Side-chain changes in a nanobody against an ImmA/IrrE family metallo-endopeptidase

The target, a Corynebacterium ImmA/IrrE family metallo-endopeptidase: MNLTHHDGGRKGYWHPASRTISTRRGLTIAEYKSTLTHEIAHAFHGDHYCHGHYKQRQERRADKWAANLLLSPRDVEEALIFNPYPAVAAYDLEVTQHLLETWLRTNHEKITTQPH

The starting nanobody: EVQLVESGGGLVQPGGSLRLSCTTSTSIFVFSPMGWYRQAPGKQRELVASINILGGANYADSMKGRFTISRDNARNTVFLEMNNLTTEDTAVYYCNANRFSYDRGETNYWGQGTQVTVSS

Predicted starting complex, target first:
Amino acid sequence: MNLTHHDGGRKGYWHPASRTISTRRGLTIAEYKSTLTHEIAHAFHGDHYCHGHYKQRQERRADKWAANLLLSPRDVEEALIFNPYPAVAAYDLEVTQHLLETWLRTNHEKITTQPH
Amino acid sequence: EVQLVESGGGLVQPGGSLRLSCTTSTSIFVFSPMGWYRQAPGKQRELVASINILGGANYADSMKGRFTISRDNARNTVFLEMNNLTTEDTAVYYCNANRFSYDRGETNYWGQGTQVTVSS
């Protein structure tokens, strides 16, 4: 697997034929960690070029895999206690808001507080 | 698309109680602090209570422990239990979901409202 960088365009690319991940220069720490891990998910799953419904499934799987790798229920709960907005908590967790929200969509029951 | 649907309003005598419900889409519920606001005729909309995604609640001072906000994550529903109601509590009650993002700023989603009338 090869790692490279590019300017402009999308934050990250996975090129199946050359097995190359490319990340855009100038990303924040949160963007870089989230983007690189998302593209590593494609490499791990052996994803190939596709369109439409199949592409969406590949992207959702990559996001979910990356979110579960980078985030734990304990860390997410602690961040949200300190900053109850996902946008702010994502910054503290060094992931994008999108990736944290992906995690919450499937894992929020792991951090849900009991009724008062 | 985001929908918030309130229910549970109605007519009640002073000293009575009501329980309001707000059901939301899954796509907003797990990301958003939720709240109840009210607006009486001729008055500005005011916060009644809010609850964050972890269940931490905050109340306007004028509610004096008479109201309780809670959330049921399994049903994507937020409740407002209102006790010891007075005529001053007569208003349309609105459910609110609030989402913040750095690139789009704050977005507020509102329900249609449910009427609460306290009268003898």

The site was mostly helical. The nanobody's CDR2 lay on a nonpolar patch of target L80, I81 and I111, beside a target loop bearing P84 and Y85. CDR1 met target Y85, E101, L104 and H108, while CDR3 reached A87 and the polar pair Q97 and E101. Residues are numbered sequentially along each chain, not by an antibody scheme.

All structures and outcomes here came from computational prediction, and real binding may differ. Each trial made substitutions in the parent, the best nanobody up to that point.

Trial 1. S101Y replaced a CDR3 serine that only brushed target A87 and Q97. Predicted affinity held steady, and the parent was kept. The tyrosine made the same glancing contacts, while neighbouring Y102 traded its contact with target A87 for a backbone hydrogen bond to Q97. The added ring apparently found little to rest on.

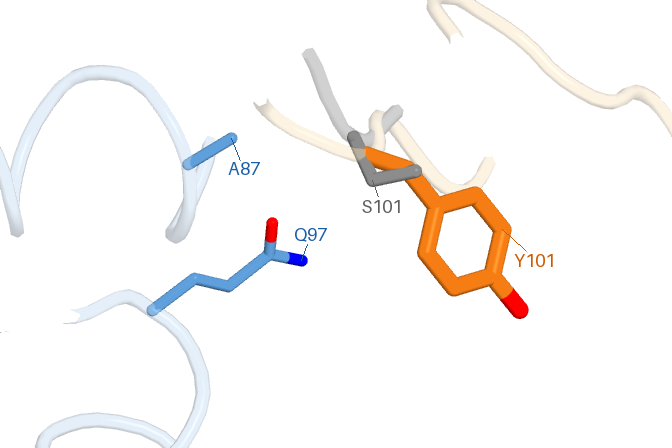
S101Y near target A87 and Q97, with the old side chain in gray, the new one in orange and target residues in blue. The close-ups each come from a single predicted structure, whose polar contacts are dashed; the text follows the consensus of the predictions, so the two can differ.

Trial 2. F31L, I53G, R99H and F100I were combined. F31 had lain against target E101 and L104, I53 against L80, and F100 against A87 with a backbone hydrogen bond to Q97; R99 had formed a salt bridge with E101. Predicted affinity fell, and the set was dropped. The variant could not be placed reliably on the target. Losing aromatic rings, nonpolar bulk and a charge pair together may have removed too much support.

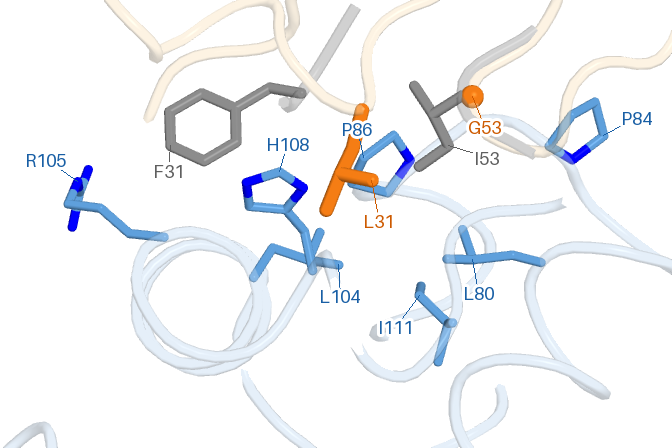
F31L and I53G, overlaid on the parent's pose, with target L80, L104 and H108.

Trial 3. P33A, I53V, L54F and R99L touched all three CDRs. P33 had rested on target Y85, I53 on L80, and L54 on L80, I81 and I111, while R99 paired with E101. The variant was expected to be a weaker binder and was discarded. Its position was uncertain. Leucine cannot offer target E101 a polar partner, which is one possible cost among these changes.

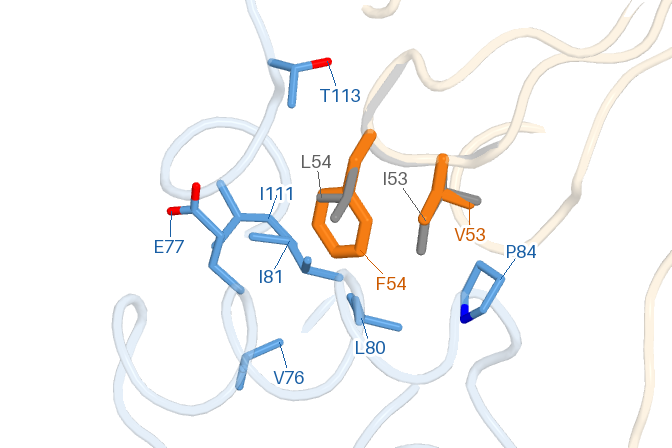
L54F and I53V, overlaid on the parent's pose, with target L80, I81 and I111.

Trial 4. P33R, L54F, Y59L and N98K came next. P33 had contacted target Y85 and N98 had grazed it; L54 sat on the nonpolar patch, and Y59 had no lasting partner. Predicted affinity dropped, so the parent stayed. No dependable binding geometry emerged. Two long, positive side chains near target Y85 may have been hard to accommodate, but neither was tested alone.

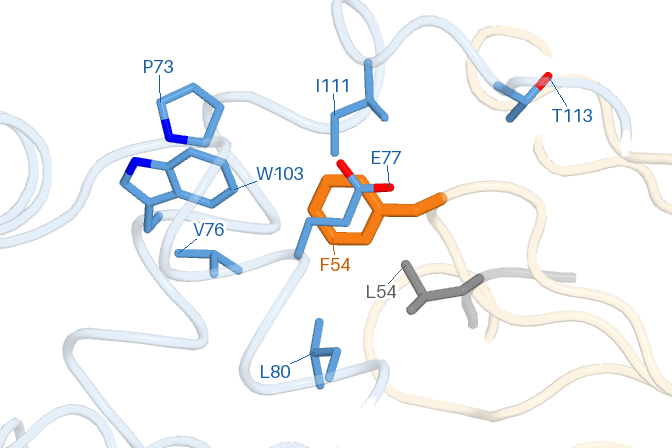
L54F with target E77, L80, W103 and I111.

Trial 5. R99Y replaced the CDR3 arginine that formed the salt bridge with target E101. Predicted affinity rose, and this variant became the parent. Y99 hydrogen-bonded to both Q97 and E101 of the target. Nearby, nanobody N98 gained a hydrogen bond to target Y85, and the Y102 backbone gained one to Q97. Tyrosine is less flexible than arginine and can both donate and accept hydrogen bonds, so it may have settled CDR3 against this polar surface.

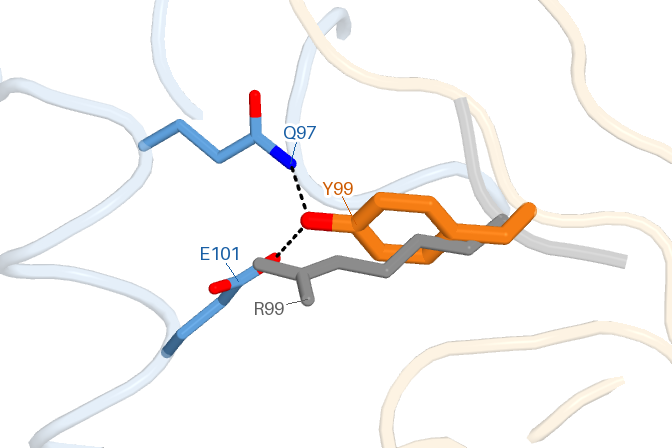
R99Y with target Q97 and E101.

Trial 6. G56R added a side chain at a CDR2 position with no persistent target contact. Predicted affinity was essentially unchanged, and the substitution was not kept. The arginine only skimmed target I81 and T113. Nanobody L54 picked up target E77 while N52 lost P84, so small gains and losses may have cancelled.

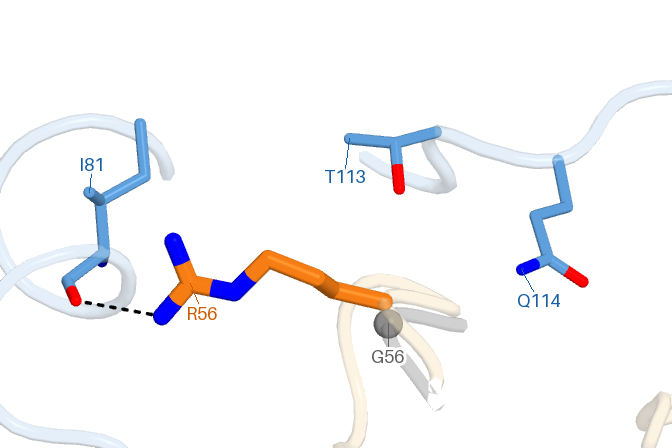
G56R with target I81, T113 and Q114.

Trial 7. N52G, F100G and Y102M were made together. N52 had touched target P84, and F100 in this parent lay against Y85, A87 and V88; the backbones of F100 and Y102 both bonded to Q97. The result was expected to be a much weaker binder and was set aside. Its placement was unresolved. Glycine removes side-chain contact and loosens a backbone, which plausibly unsettled both loops.

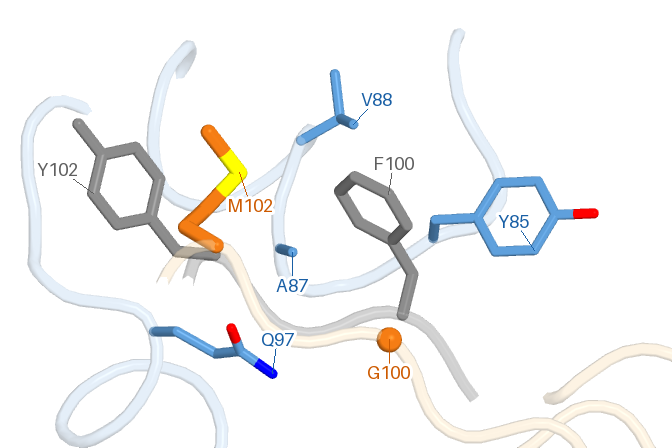
F100G and Y102M with target Y85, A87, V88 and Q97.

Trial 8. L54F alone enlarged the CDR2 leucine resting on target L80, I81 and I111. Predicted affinity fell sharply, and the leucine stayed. The complex had no trustworthy arrangement from which to read contacts. Because phenylalanine is also nonpolar, the likelier problem was the size or shape of its ring within this parent.

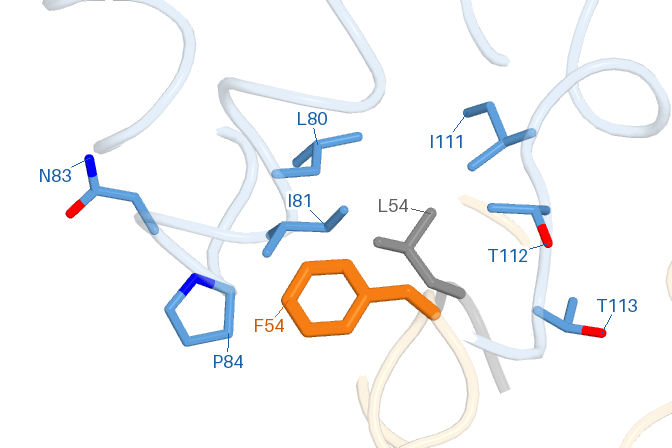
L54F with target L80, I81, P84 and I111.

Trial 9. I53L shifted the branch point of a side chain that touched target L80. The variant was expected to bind about as well as the parent, which was retained. L53 lightly brushed target L80, P84, P86, L104 and T112. Nanobody L54 gained target E77, but N52 lost P84 and Y102 lost its bond to Q97. Either isomer seemed tolerable here.

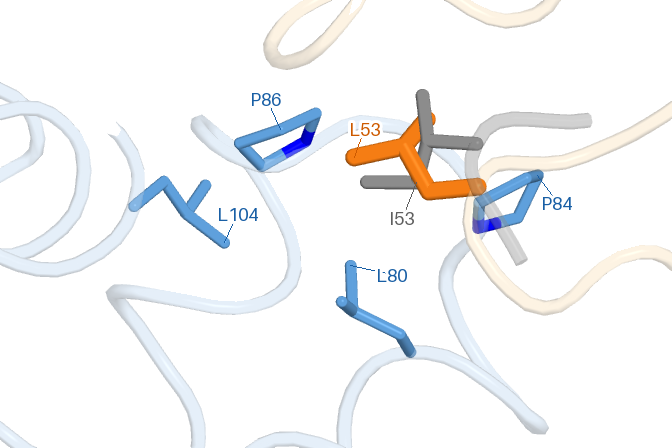
I53L with target L80, P84, P86 and L104.

Trial 10. L54E, Y99L, S101K and Y102F were combined. L54 had covered the nonpolar patch, Y99 had bonded to target Q97 and E101, S101 had grazed A87 and Q97, and the Y102 backbone had bonded to Q97. Predicted affinity fell steeply, and none was adopted. No clear complex was obtained. A carboxylate on a greasy patch and a leucine facing polar partners were both plausible mismatches.

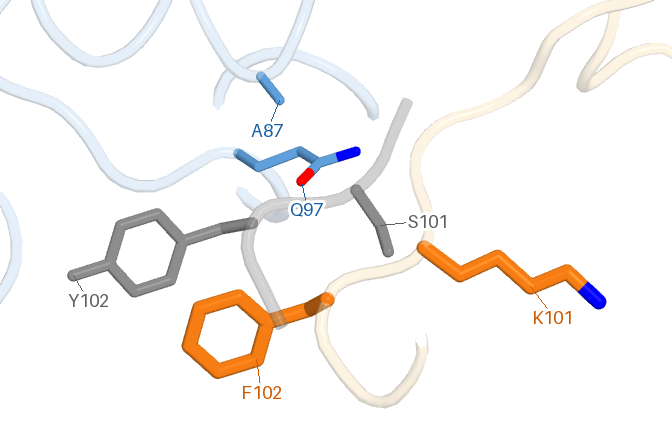
Y102F and S101K, overlaid on the parent's pose, with target A87 and Q97.

Trial 11. N52D put a negative charge on the CDR2 residue touching target P84. This variant was expected to be a far weaker binder and was not pursued. It could not be positioned with any certainty. Aspartate is nearly the same shape as asparagine, so charge or altered hydrogen bonding may have mattered in this parent, though the contacts did not reveal how.

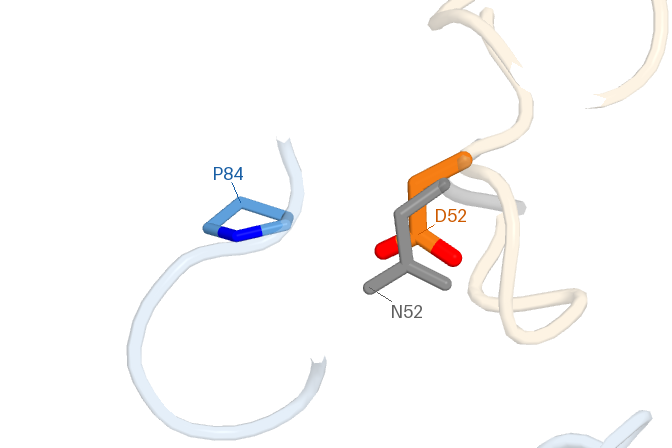
N52D with target P84.

Trial 12. V30R, Y99R, F100Y and S101T changed CDR1 and CDR3. V30 had touched target H108, Y99 had bonded to Q97 and E101, F100 had lain along Y85, A87 and V88 with its backbone bonded to Q97, and S101 had made only passing contact. Predicted affinity dropped greatly, leaving the parent in place. The binding geometry was unreliable. Restoring arginine at 99 undid an earlier gain, but the other substitutions may also have contributed.

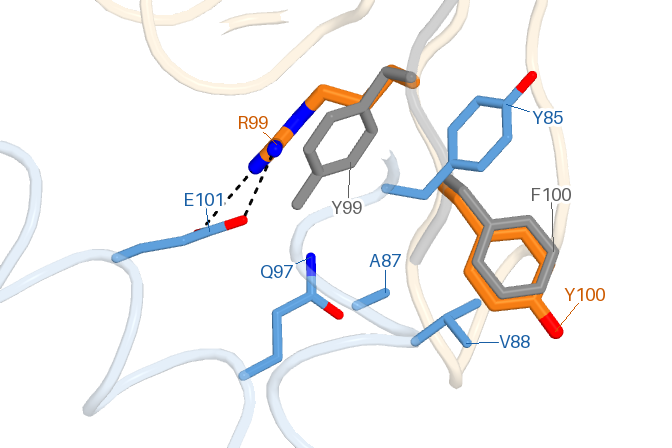
F100Y and Y99R with target Y85, A87, Q97 and E101.

Trial 13. L54Y placed tyrosine where leucine had met target L80, I81 and I111. A large fall in predicted affinity followed, and the substitution was dropped. Again no credible placement emerged. Together with trial 8, this suggested that the parent's CDR2 could not readily seat an aromatic ring here, with or without a hydroxyl.

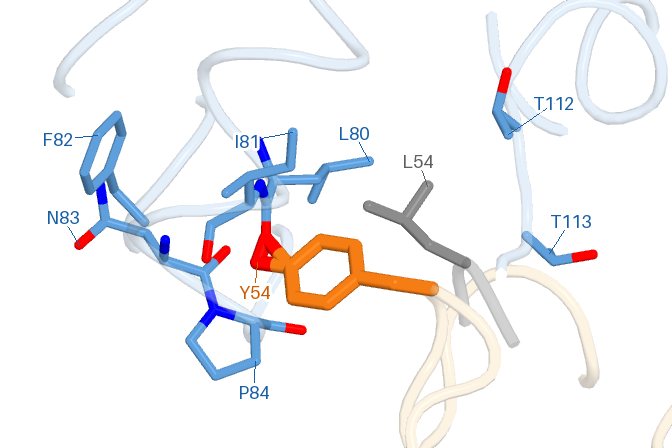
L54Y with target L80, I81, P84 and T112.

Trial 14. V30I, N52D, I53L and G56R were made together. V30 had touched target H108, N52 had touched P84 and I53 had touched L80, while G56 had no regular partner. The variant was expected to be a stronger binder and became the parent. I30 reached target L104 and R105 as well as H108, D52 stayed on P84, and L53 met T112. R56 lay along target I81 and hydrogen-bonded to the backbone of L80 and I81.

Singly, N52D had been very unfavorable in the predictions, I53L and G56R had been neutral, and V30I was untested. The substitutions therefore seemed to depend on one another, perhaps with R56 offsetting the charge of D52, and none could take the credit alone.

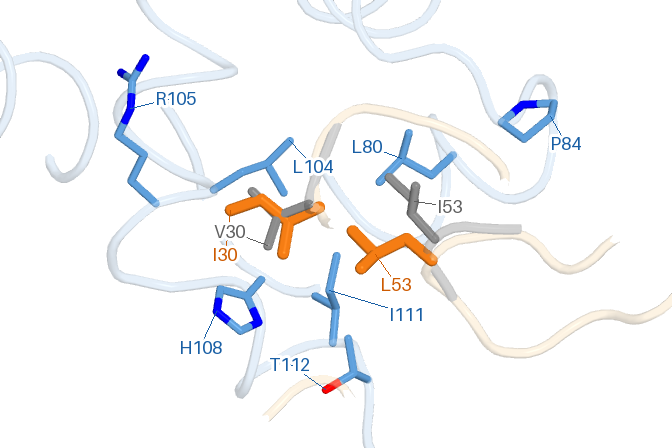
I53L and V30I with target L104, R105, H108 and T112.

Trial 15. I30L, P33V and L54F followed. I30 had contacted target L104, R105 and H108, P33 had contacted P84 and Y85, and L54 still lay on L80, I81 and I111. Predicted affinity rose, and all three were carried forward. F54 kept the leucine's partners and added target E77 and H116, while L30 retained only H108 and V33 only Y85. Nanobody F31 gained target P86, R56 lost its bond to L80, and F100 lost A87. The remodelled CDR2 or the accompanying CDR1 changes may have made room for the ring that fared so poorly in trial 8.

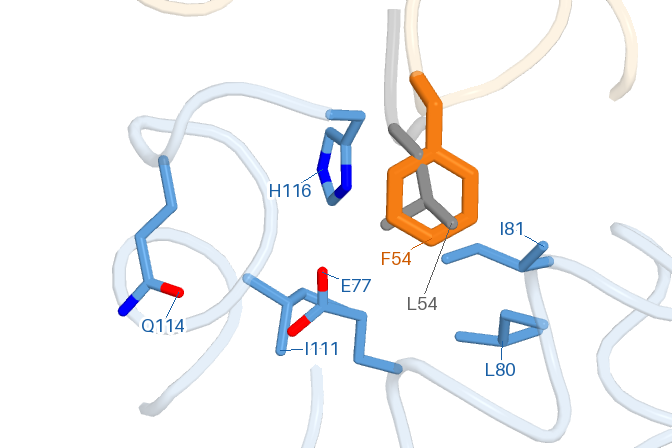
L54F with target E77, L80, I81, I111 and H116.

Trial 16. F54L, Y99R and F100W were combined. F54 had spanned the nonpolar patch plus target E77 and H116, Y99 had bonded to Q97 and E101, and F100 had rested on Y85 with its backbone bonded to Q97. Predicted affinity fell, and the parent was kept. L54 no longer reached target H116, R99 paired with E101 but lost Q97, and W100 had the same partners as phenylalanine. Nanobody V33 gained target P84 and R56 regained its bond to L80. Those gains apparently did not cover the losses, although no substitution was isolated here.

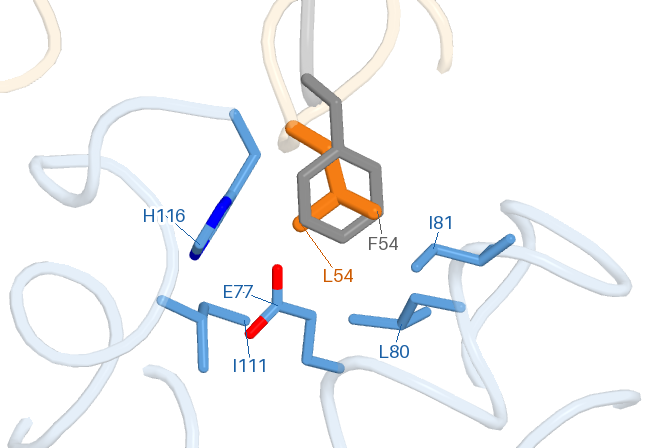
F54L with target E77, L80, I81, I111 and H116.

The best design came from trial 15. It carried V30L, P33V, N52D, I53L, L54F, G56R and R99Y relative to the start, had a confidently modelled interface, and was expected to be a much stronger binder.

Its sequence: EVQLVESGGGLVQPGGSLRLSCTTSTSIFLFSVMGWYRQAPGKQRELVASIDLFGRANYADSMKGRFTISRDNARNTVFLEMNNLTTEDTAVYYCNANYFSYDRGETNYWGQGTQVTVSS

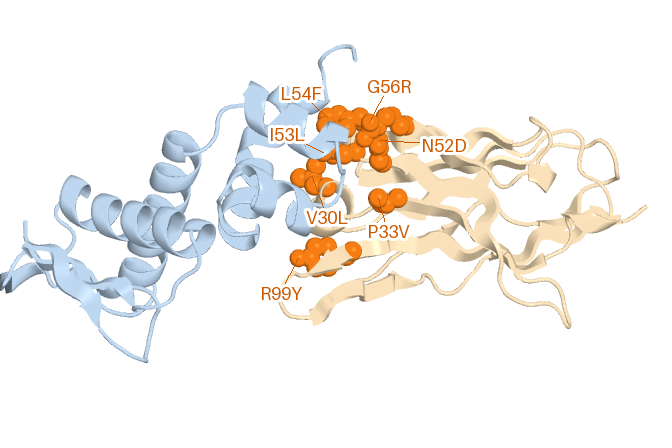
The whole final complex, with the target in pale blue, the nanobody in pale orange and side chains that differ from the start as orange spheres.

For this target, the predictions favored tyrosine at nanobody position 99, hydrogen-bonding to target Q97 and E101; it was the only substitution that helped on its own. Around it, N98 and F100 met target Y85, and the backbone at 100 and 102 bonded to Q97. In CDR2 they favored a nonpolar residue at 54 over target L80, I81 and I111: leucine in the original surroundings, and phenylalanine only alongside the other CDR1 and CDR2 changes. D52, L53 and R56 were favored as part of a set. In CDR1, the best design kept F31 against target P86, E101, L104 and R105, with aliphatic residues at 30 and 33 facing H108 and Y85.

The predictions argued against adding an aromatic ring at 54 or aspartate at 52 in isolation. Sets that put charge at 30, 33 or 54, put glycine at interface positions, or gave up Y99 also fared poorly, though the blame within each set remained uncertain.